Designing a helical minibinder for UPF0235 protein CMM60_13155

A leucine on a target loop, flanked by a glycine and a threonine, offers a patch of hydrocarbon in a largely polar binding site. The target is UPF0235 protein CMM60_13155 from Alphaproteobacteria, and the binder is a 79-residue minibinder. All structures and binding effects described here come from computational prediction, not from experiment.

Target sequence: MLANDAPFAAVSGGVNVRVRLTPKAARDAIGGTAKDARGITALKATVTAPPEGGKANKTLIGMLAKSWRLAKTSISVKSGLTHRQKTLLVEGDTEMLMKKLMSWMEGISG

Starting binder: SYSEELVDLIKDIIKQAYKILANLSKYSPELVAKLRSLMNRLFYMLRSGKASEKEIERMLREIDEVIEEIVEASERANQ

The predicted pose of the binder on its target:
């Protein structure tokens, strides 16, 4: 069950991250959180890349890997390849990753 | 033939579906069976050469939605 306050969920082998991706934007940026109609919290991101051919997804992963200081290969799209609402998997030690990502999220919110 | 964008999406969906079947199949046998059925239908549509781009896109969205349901089921199992 995803928490309403954070876009992260602990899973076996890592952390699921919900993302709301806006392609064809003016900037590649990570912009806080948003809730969907179901009240589920997602991390907002924009990318300049178009959605076609997985280009937006690839750009998203690169941007997050840089921000999280993680290898790009540890981040993949788990679901939502056809939608702006996505679930990513970050592979690794679940407890360590949850702590890292929650701390990171506090830093971007000020 | 289909656009480059659609071909790339087909490849990505197939790749992800196989990853889900390999790694998350135990979390919902019913949803896994549905995913396998949709994949078989996708392959049939592709082999026939008669499915429109819109029909293929609809099938890909259905597959992606079932993948999401399996992912959600796996998250509940780990709570």
């Amino acid at each position: 069950m995803l928490a309403n306050d954070a876009p992260f969920a602990a899973v076996s082998g890592g952390v699921n991250v919900r993302v709301r991706l806006t392609p064809k934007a003016a900037r590649d940026a990570i912009g806080g959180t948003a809730k969907d109609a179901r009240g589920i919290t997602a991390l907002k991101a924009t990318v300049t890349a178009p959605p076609e051919g997985g280009k937006a997804n690839k750009t998203l992963i690169g941007m997050l890997a840089k921000s999280w200081r993680l290898a790009k290969t540890s981040i993949s799209v788990k679901s939502g390849l056809t939608h702006r609402q996505k679930t990513l998997l970050v592979e690794g030690d679940t407890e360590m990753l949850m702590k890292k990502l929650m701390s990171w999220m506090e830093g971007i919110s000020g | 033939s289909y656009s480059e964008e659609l071909v790339d999406l087909i490849k990505d969906i197939i790749k992800q579906a196989y990853k889900i079947l390999a790694n998350l199949s135990k979390y919902s046998p019913e949803l896994v069976a549905k995913l396998r059925s949709l994949m078989n239908r996708l392959f049939y549509m592709l082999r026939s050469g008669k499915a429109s781009e819109k029909e293929i896109e609809r099938m890909l969205r259905e597959i992606d939605e079932v993948i999401e349901e399996i992912v959600e089921a796996s998250e509940r199992a780990n709570q």

The binder lays helices 1 and 3 against the target segment from Lys78 to Thr82, which includes that leucine, Leu81. Each candidate carries one mutation and is compared with the reference, meaning the best design so far.

1. The first candidate has phenylalanine in place of Leu24, a binder loop residue that only grazes target Lys78. Its predicted binding is judged worse than that of the starting design. The model cannot place this variant with confidence, so no contacts explain the result.

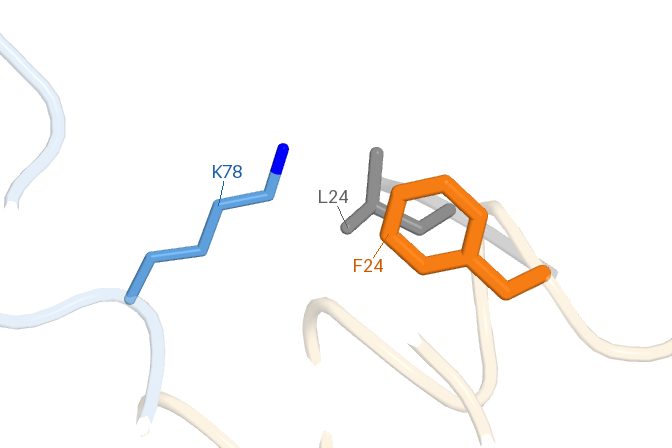
Phenylalanine in place of Leu24 near target Lys78, with the old side chain gray, the new one orange and target residues blue. Each close-up shows one of several predicted models, with close polar atoms joined by dashes; the description keeps to bonds found in a majority of the models.

2. Aspartate goes in place of Glu5, which rests against target Glu52 from helix 1. Computationally, this binder compares favorably with the reference. Asp5 still touches Glu52, adds target Gly53 and forms a salt bridge with target Lys55. The shorter side chain probably holds its charge better placed for the lysine. Asp5 is carried forward.

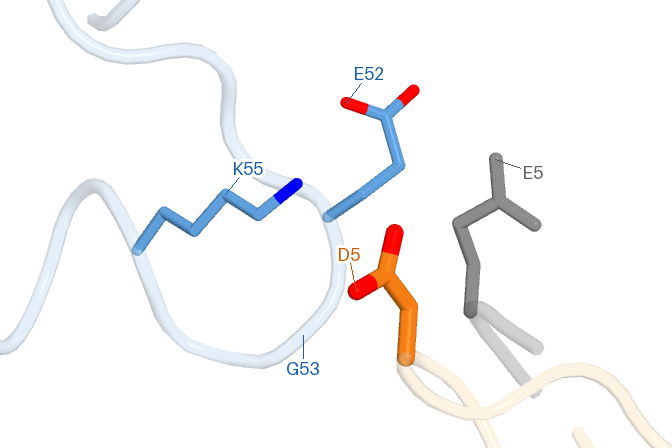
Aspartate in place of Glu5, with target Glu52, Gly53 and Lys55.

3. Tyrosine stands in place of Val71, a helix 3 residue touching target Lys78. With it installed, the design is expected to prove a far inferior binder. Tyr71 still meets Lys78, but binder Ile67 loses target Ser79, binder Glu75 stops packing against target Asn16, and helix 1 contacts rearrange. The large ring seems to shift the binder.

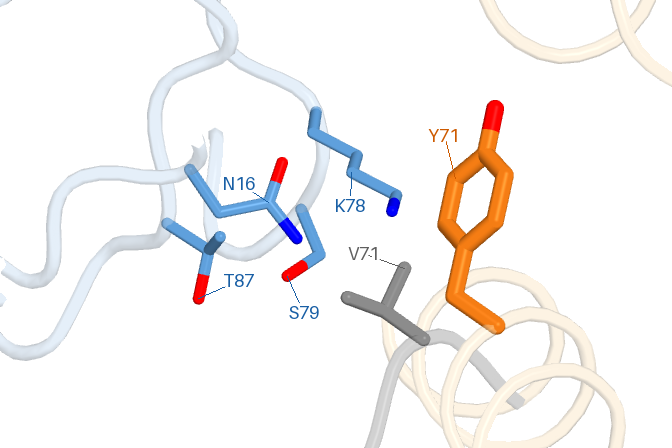
Tyrosine in place of Val71, with target Asn16, Lys78, Ser79 and Thr87.

4. Isoleucine in place of Leu24, the loop residue brushing target Lys78, produces much looser predicted binding. Ile24 makes no lasting target contact, and although contacts appear elsewhere, binder Asp5 loses target Glu52 and Lys55. The effect is presumably indirect, perhaps through a change in loop shape.

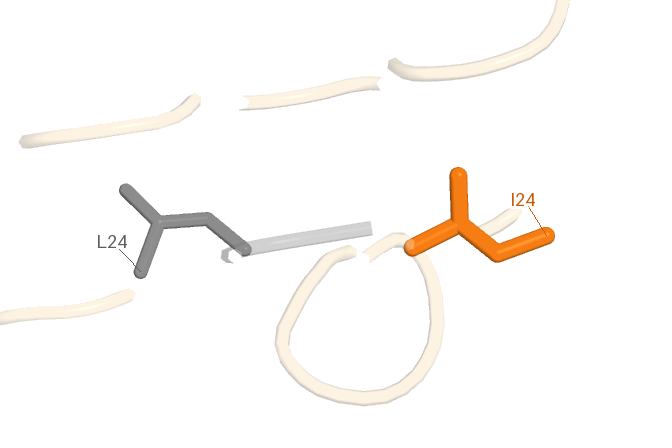
Isoleucine in place of Leu24, with the old binder laid onto the new pose and no target residue near enough to draw.

5. Next comes phenylalanine in place of Leu60, which scarcely reaches target Thr82 from helix 3. In the model, this binder should bind far less avidly than the reference. Phe60 now packs against Thr82, while binder Arg61 and Asp64 cease to. The ring may gain its contact by displacing more useful ones.

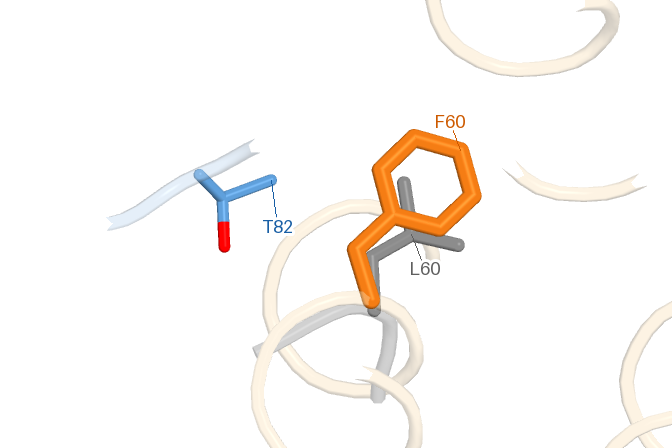
Phenylalanine in place of Leu60, with target Thr82.

6. Glutamate goes in place of Arg76, a helix 3 residue with no stable target contact. The predicted grip loosens. Glu76 finds no partner either, and binder Arg61 loses target Thr82. The local contacts do not explain this outcome.

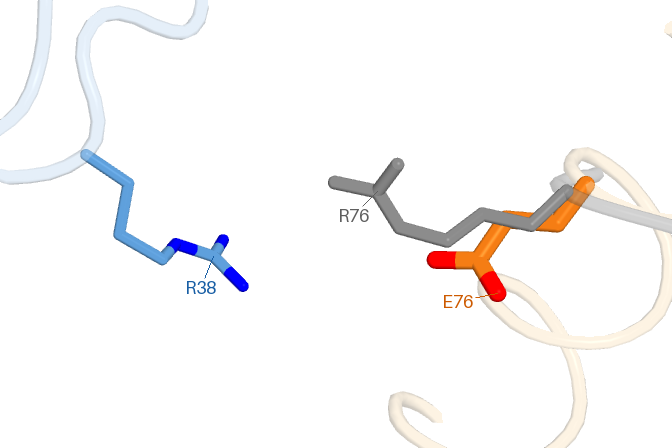
Glutamate in place of Arg76, with target Arg38.

7. This candidate has isoleucine in place of Glu68, which lies against target Ser79. Its computed binding is judged about equivalent, so the reference stands. Ile68 covers target Ser79, Gly80 and His83, and binder Asp64 gains a hydrogen bond to His83. Lost packing of binder Arg61 on target Thr82, and of binder Glu75 on target Asn16, may offset these gains.

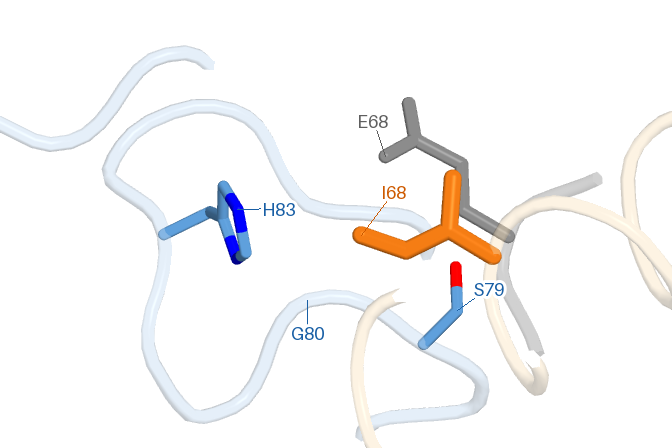
Isoleucine in place of Glu68, with target Ser79, Gly80 and His83.

8. Glutamate stands in place of Asp12, which touches target Leu81 from helix 1. Computationally, the variant binds less favorably than the reference. Glu12 touches the same leucine and gains no partner, so the contacts offer no clear reason.

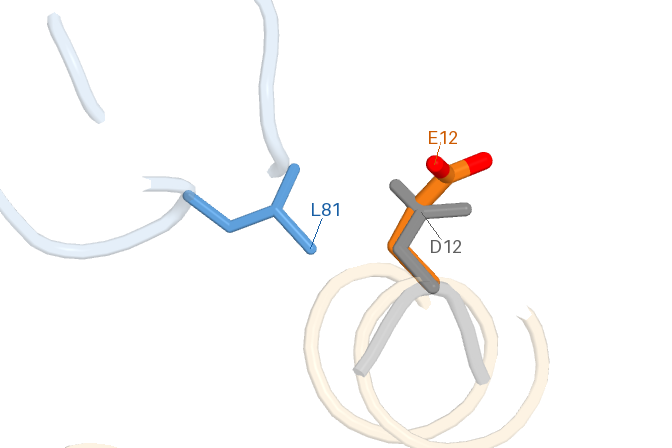
Glutamate in place of Asp12, with target Leu81.

9. Valine goes in place of Ile67, which sits against target Ser79. The design is expected to prove a roughly equivalent binder, and the reference keeps isoleucine. Val67 preserves the Ser79 contact, although binder Gln16 loses its hydrogen bond to the backbone of target Lys78. The missing carbon apparently matters little.

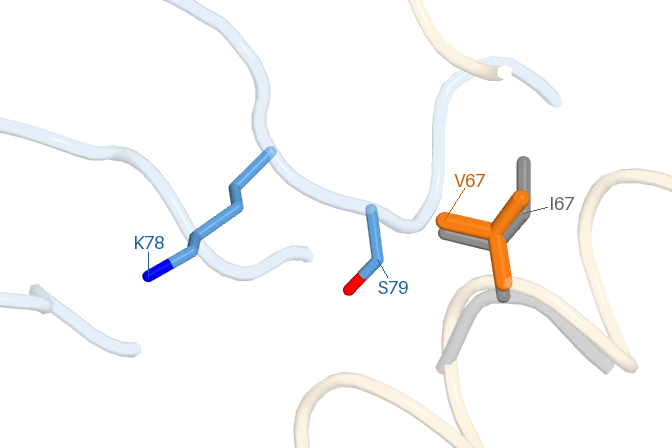
Valine in place of Ile67, with target Lys78 and Ser79.

10. Binder Asp64 hydrogen-bonds to the backbone of target Gly80, Leu81 and Thr82, and to the Thr82 side chain. Phenylalanine in place of Asp64 produces far looser modelled binding. No reliable pose emerges. A carboxylate can accept hydrogen bonds from successive backbone NH groups, a role the bulky nonpolar ring presumably cannot fill.

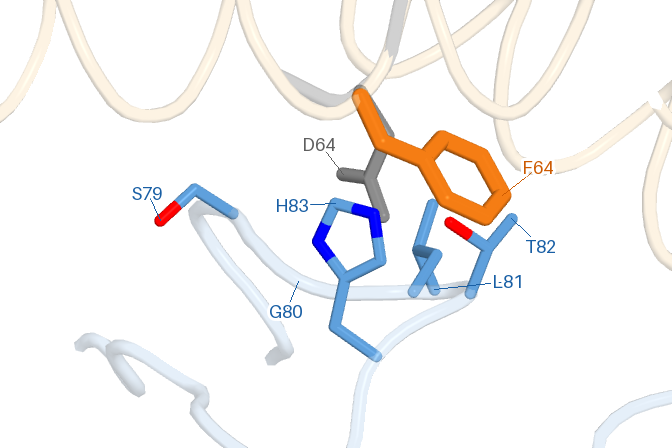
Phenylalanine in place of Asp64, laid onto the earlier pose, with target Ser79 through His83.

11. Methionine is tried in place of Glu68, the neighbor of target Ser79. By prediction, this binder should bind more avidly than the reference. Met68 spans target Ser79, Gly80 and His83, and binder Asp64 and Glu65 both gain hydrogen bonds to His83. Isoleucine reaches the same patch without benefit, so methionine's flexibility may be what lets the surrounding residues settle. Met68 joins Asp5 in the reference.

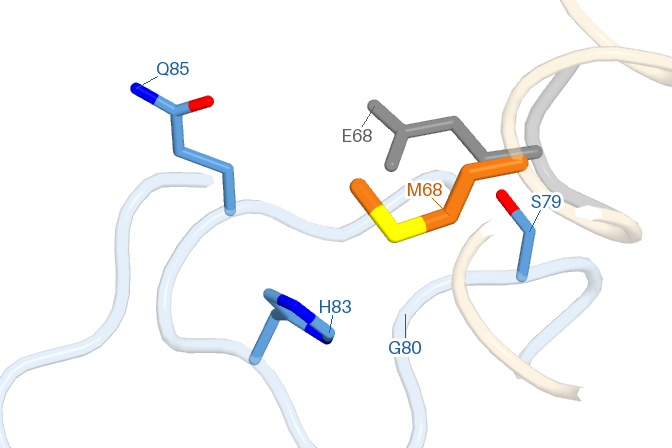
Methionine in place of Glu68, with target Ser79, Gly80, His83 and Gln85.

12. Arginine goes in place of Glu75, which hydrogen-bonds to target Asn16 and forms a salt bridge with target Arg18. The computed grip loosens sharply. Both interactions vanish, and Arg75 sits close to the positive Arg18. Attraction has probably turned into repulsion.

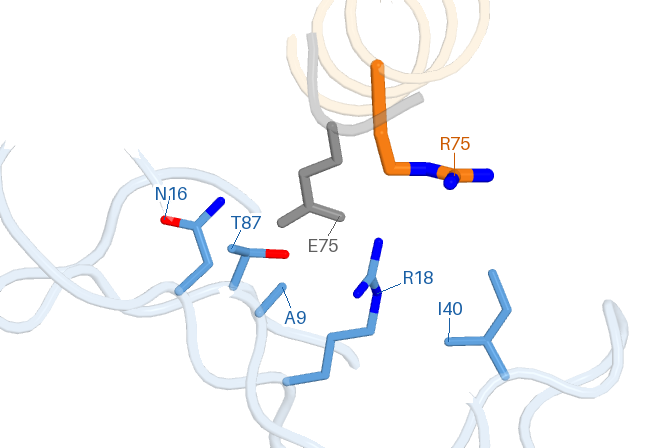
Arginine in place of Glu75, with target residues including Asn16, Arg18 and Thr87.

13. This candidate has valine in place of Glu65, which packs against target His83 and hydrogen-bonds to it. Its predicted binding is judged worse. Val65 hardly reaches the histidine, and is likely too short and too nonpolar to replace the glutamate.

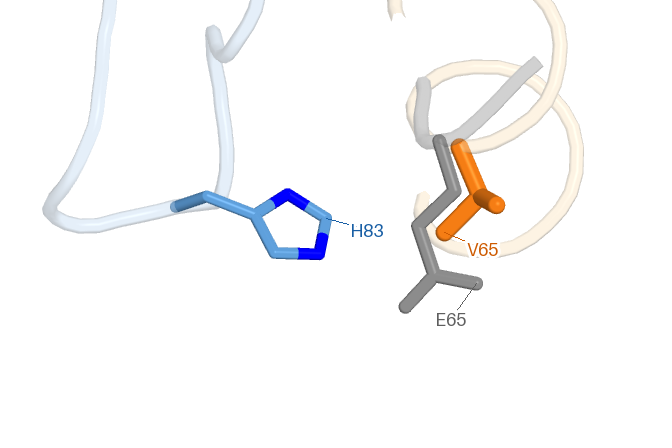
Valine in place of Glu65, with target His83.

14. Glutamine stands in place of Met68, which covers target Ser79, Gly80 and His83. Computationally, the variant compares very unfavorably with the reference. Gln68 retains only Ser79, as the original glutamate does, and binder Glu65 loses its hydrogen bond to His83. Glutamine is close to methionine in length, which suggests that this patch needs nonpolar character as well as reach.

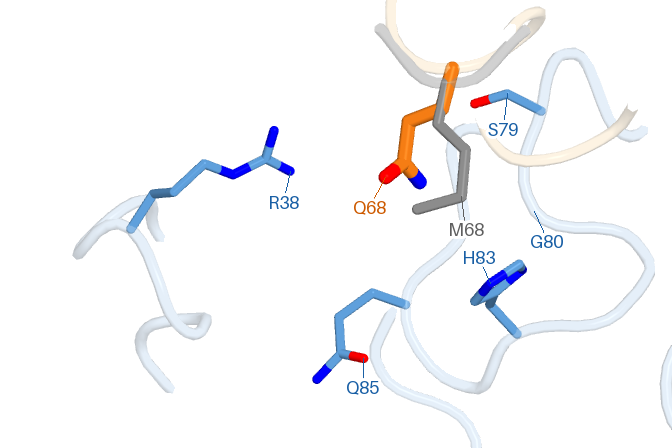
Glutamine in place of Met68, with target Arg38, Ser79, Gly80, His83 and Gln85.

15. Asparagine goes in place of Asp64, which now hydrogen-bonds to target His83 as well as Gly80, Leu81 and Thr82. With it installed, the design is predicted to prove a far inferior binder. Its position on the target becomes uncertain. Asparagine keeps the shape but loses the charge and trades an acceptor for a donor, so the loop seems to need the whole carboxylate.

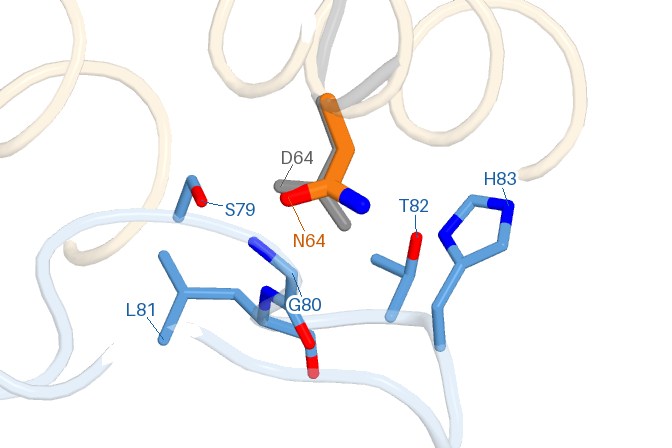
Asparagine in place of Asp64, laid onto the earlier pose, with target Ser79 through His83.

16. Glutamate in place of Asp64, at the center of those same hydrogen bonds, produces much looser computed binding. The model finds no trustworthy arrangement of the complex. Charge alone appears insufficient, since one extra methylene probably pushes the carboxylate out of position.

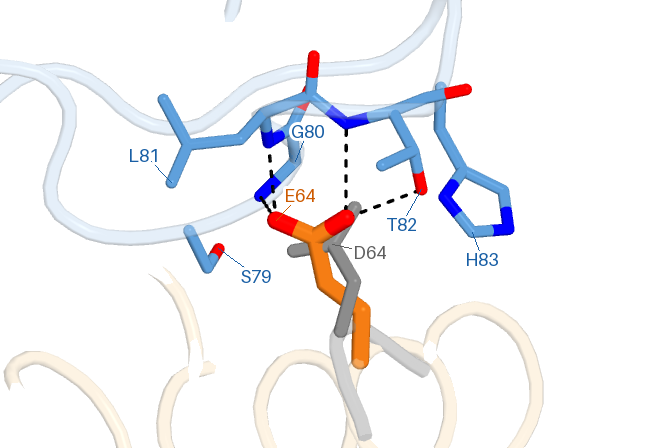
Glutamate in place of Asp64, with target Ser79 through His83.

17. Lysine is tried in place of Asp64, the partner of target Gly80 through His83. This binder is expected to bind far less avidly than the reference. It cannot be placed with confidence either. A long, positive hydrogen-bond donor is plausibly a poor match for a loop that offers donors of its own.

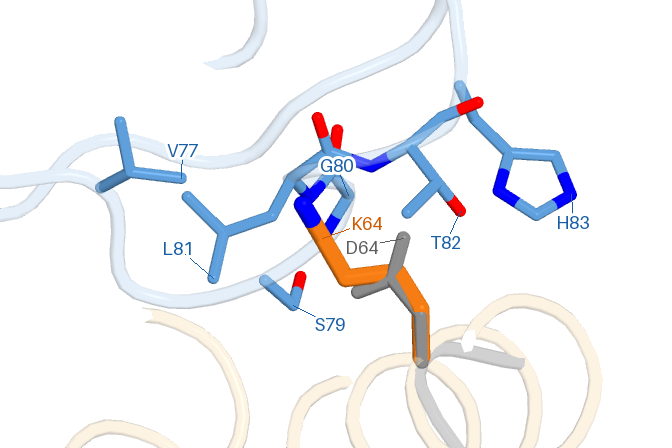
Lysine in place of Asp64, laid onto the earlier pose, with target Val77 and Ser79 through His83.

18. Glutamine goes in place of Asp12, which leans on target Leu81. The predicted grip tightens. Gln12 keeps that contact and adds a hydrogen bond to the backbone of target Gly53. Glutamate has similar reach yet fares worse, so the neutral amide, which can donate a hydrogen bond, is the likely advantage. Gln12 is kept.

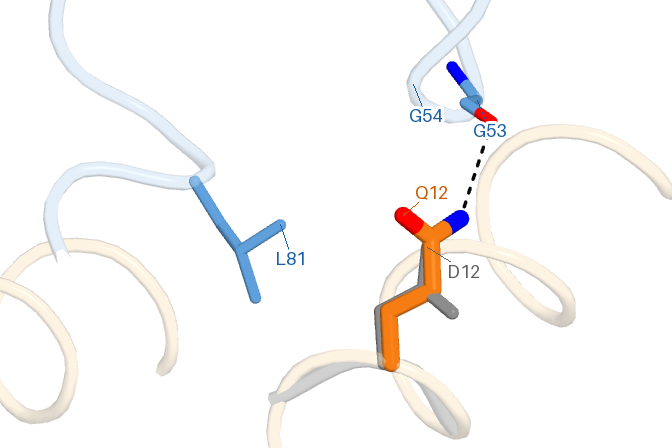
Glutamine in place of Asp12, with target Gly53, Gly54 and Leu81.

The best design has aspartate in place of Glu5, glutamine in place of Asp12 and methionine in place of Glu68. It is predicted to bind far better than the starting design, and its interface is modelled with confidence.

Final binder: SYSEDLVDLIKQIIKQAYKILANLSKYSPELVAKLRSLMNRLFYMLRSGKASEKEIERMLREIDEVIMEIVEASERANQ

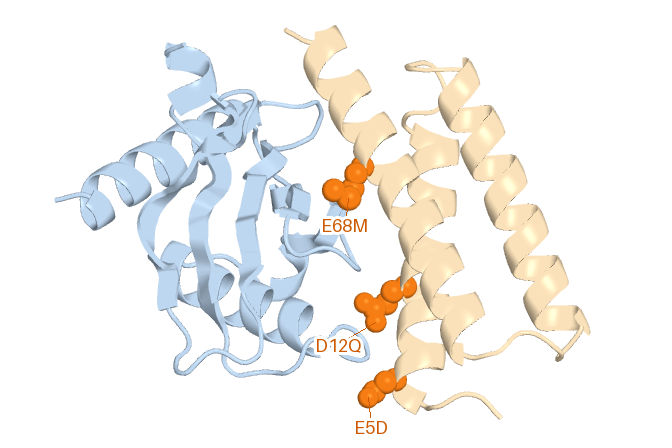
The final complex, with the target pale blue, the binder pale orange and side chains that differ from the start as orange spheres.

Above all, the predictions favor aspartate at binder position 64, facing the target loop from Gly80 to His83, where both its charge and its length appear essential. Around it they favor flexible, nonpolar methionine at 68, glutamate at 65 for target His83, and compact aliphatic residues at 67 and 71. An acid at 75 suits target Asn16 and Arg18. On helix 1, they favor a short acid at 5 for target Lys55 and a neutral amide at 12 for the backbone of target Gly53.

The predictions argue against aromatic bulk at binder positions 60 and 71, a polar residue at 68, a positive charge at 75 and every replacement tried at 64. They also favor keeping binder Leu24 and Arg76, where the mutations tried weaken modelled binding even though the original residues make little direct contact.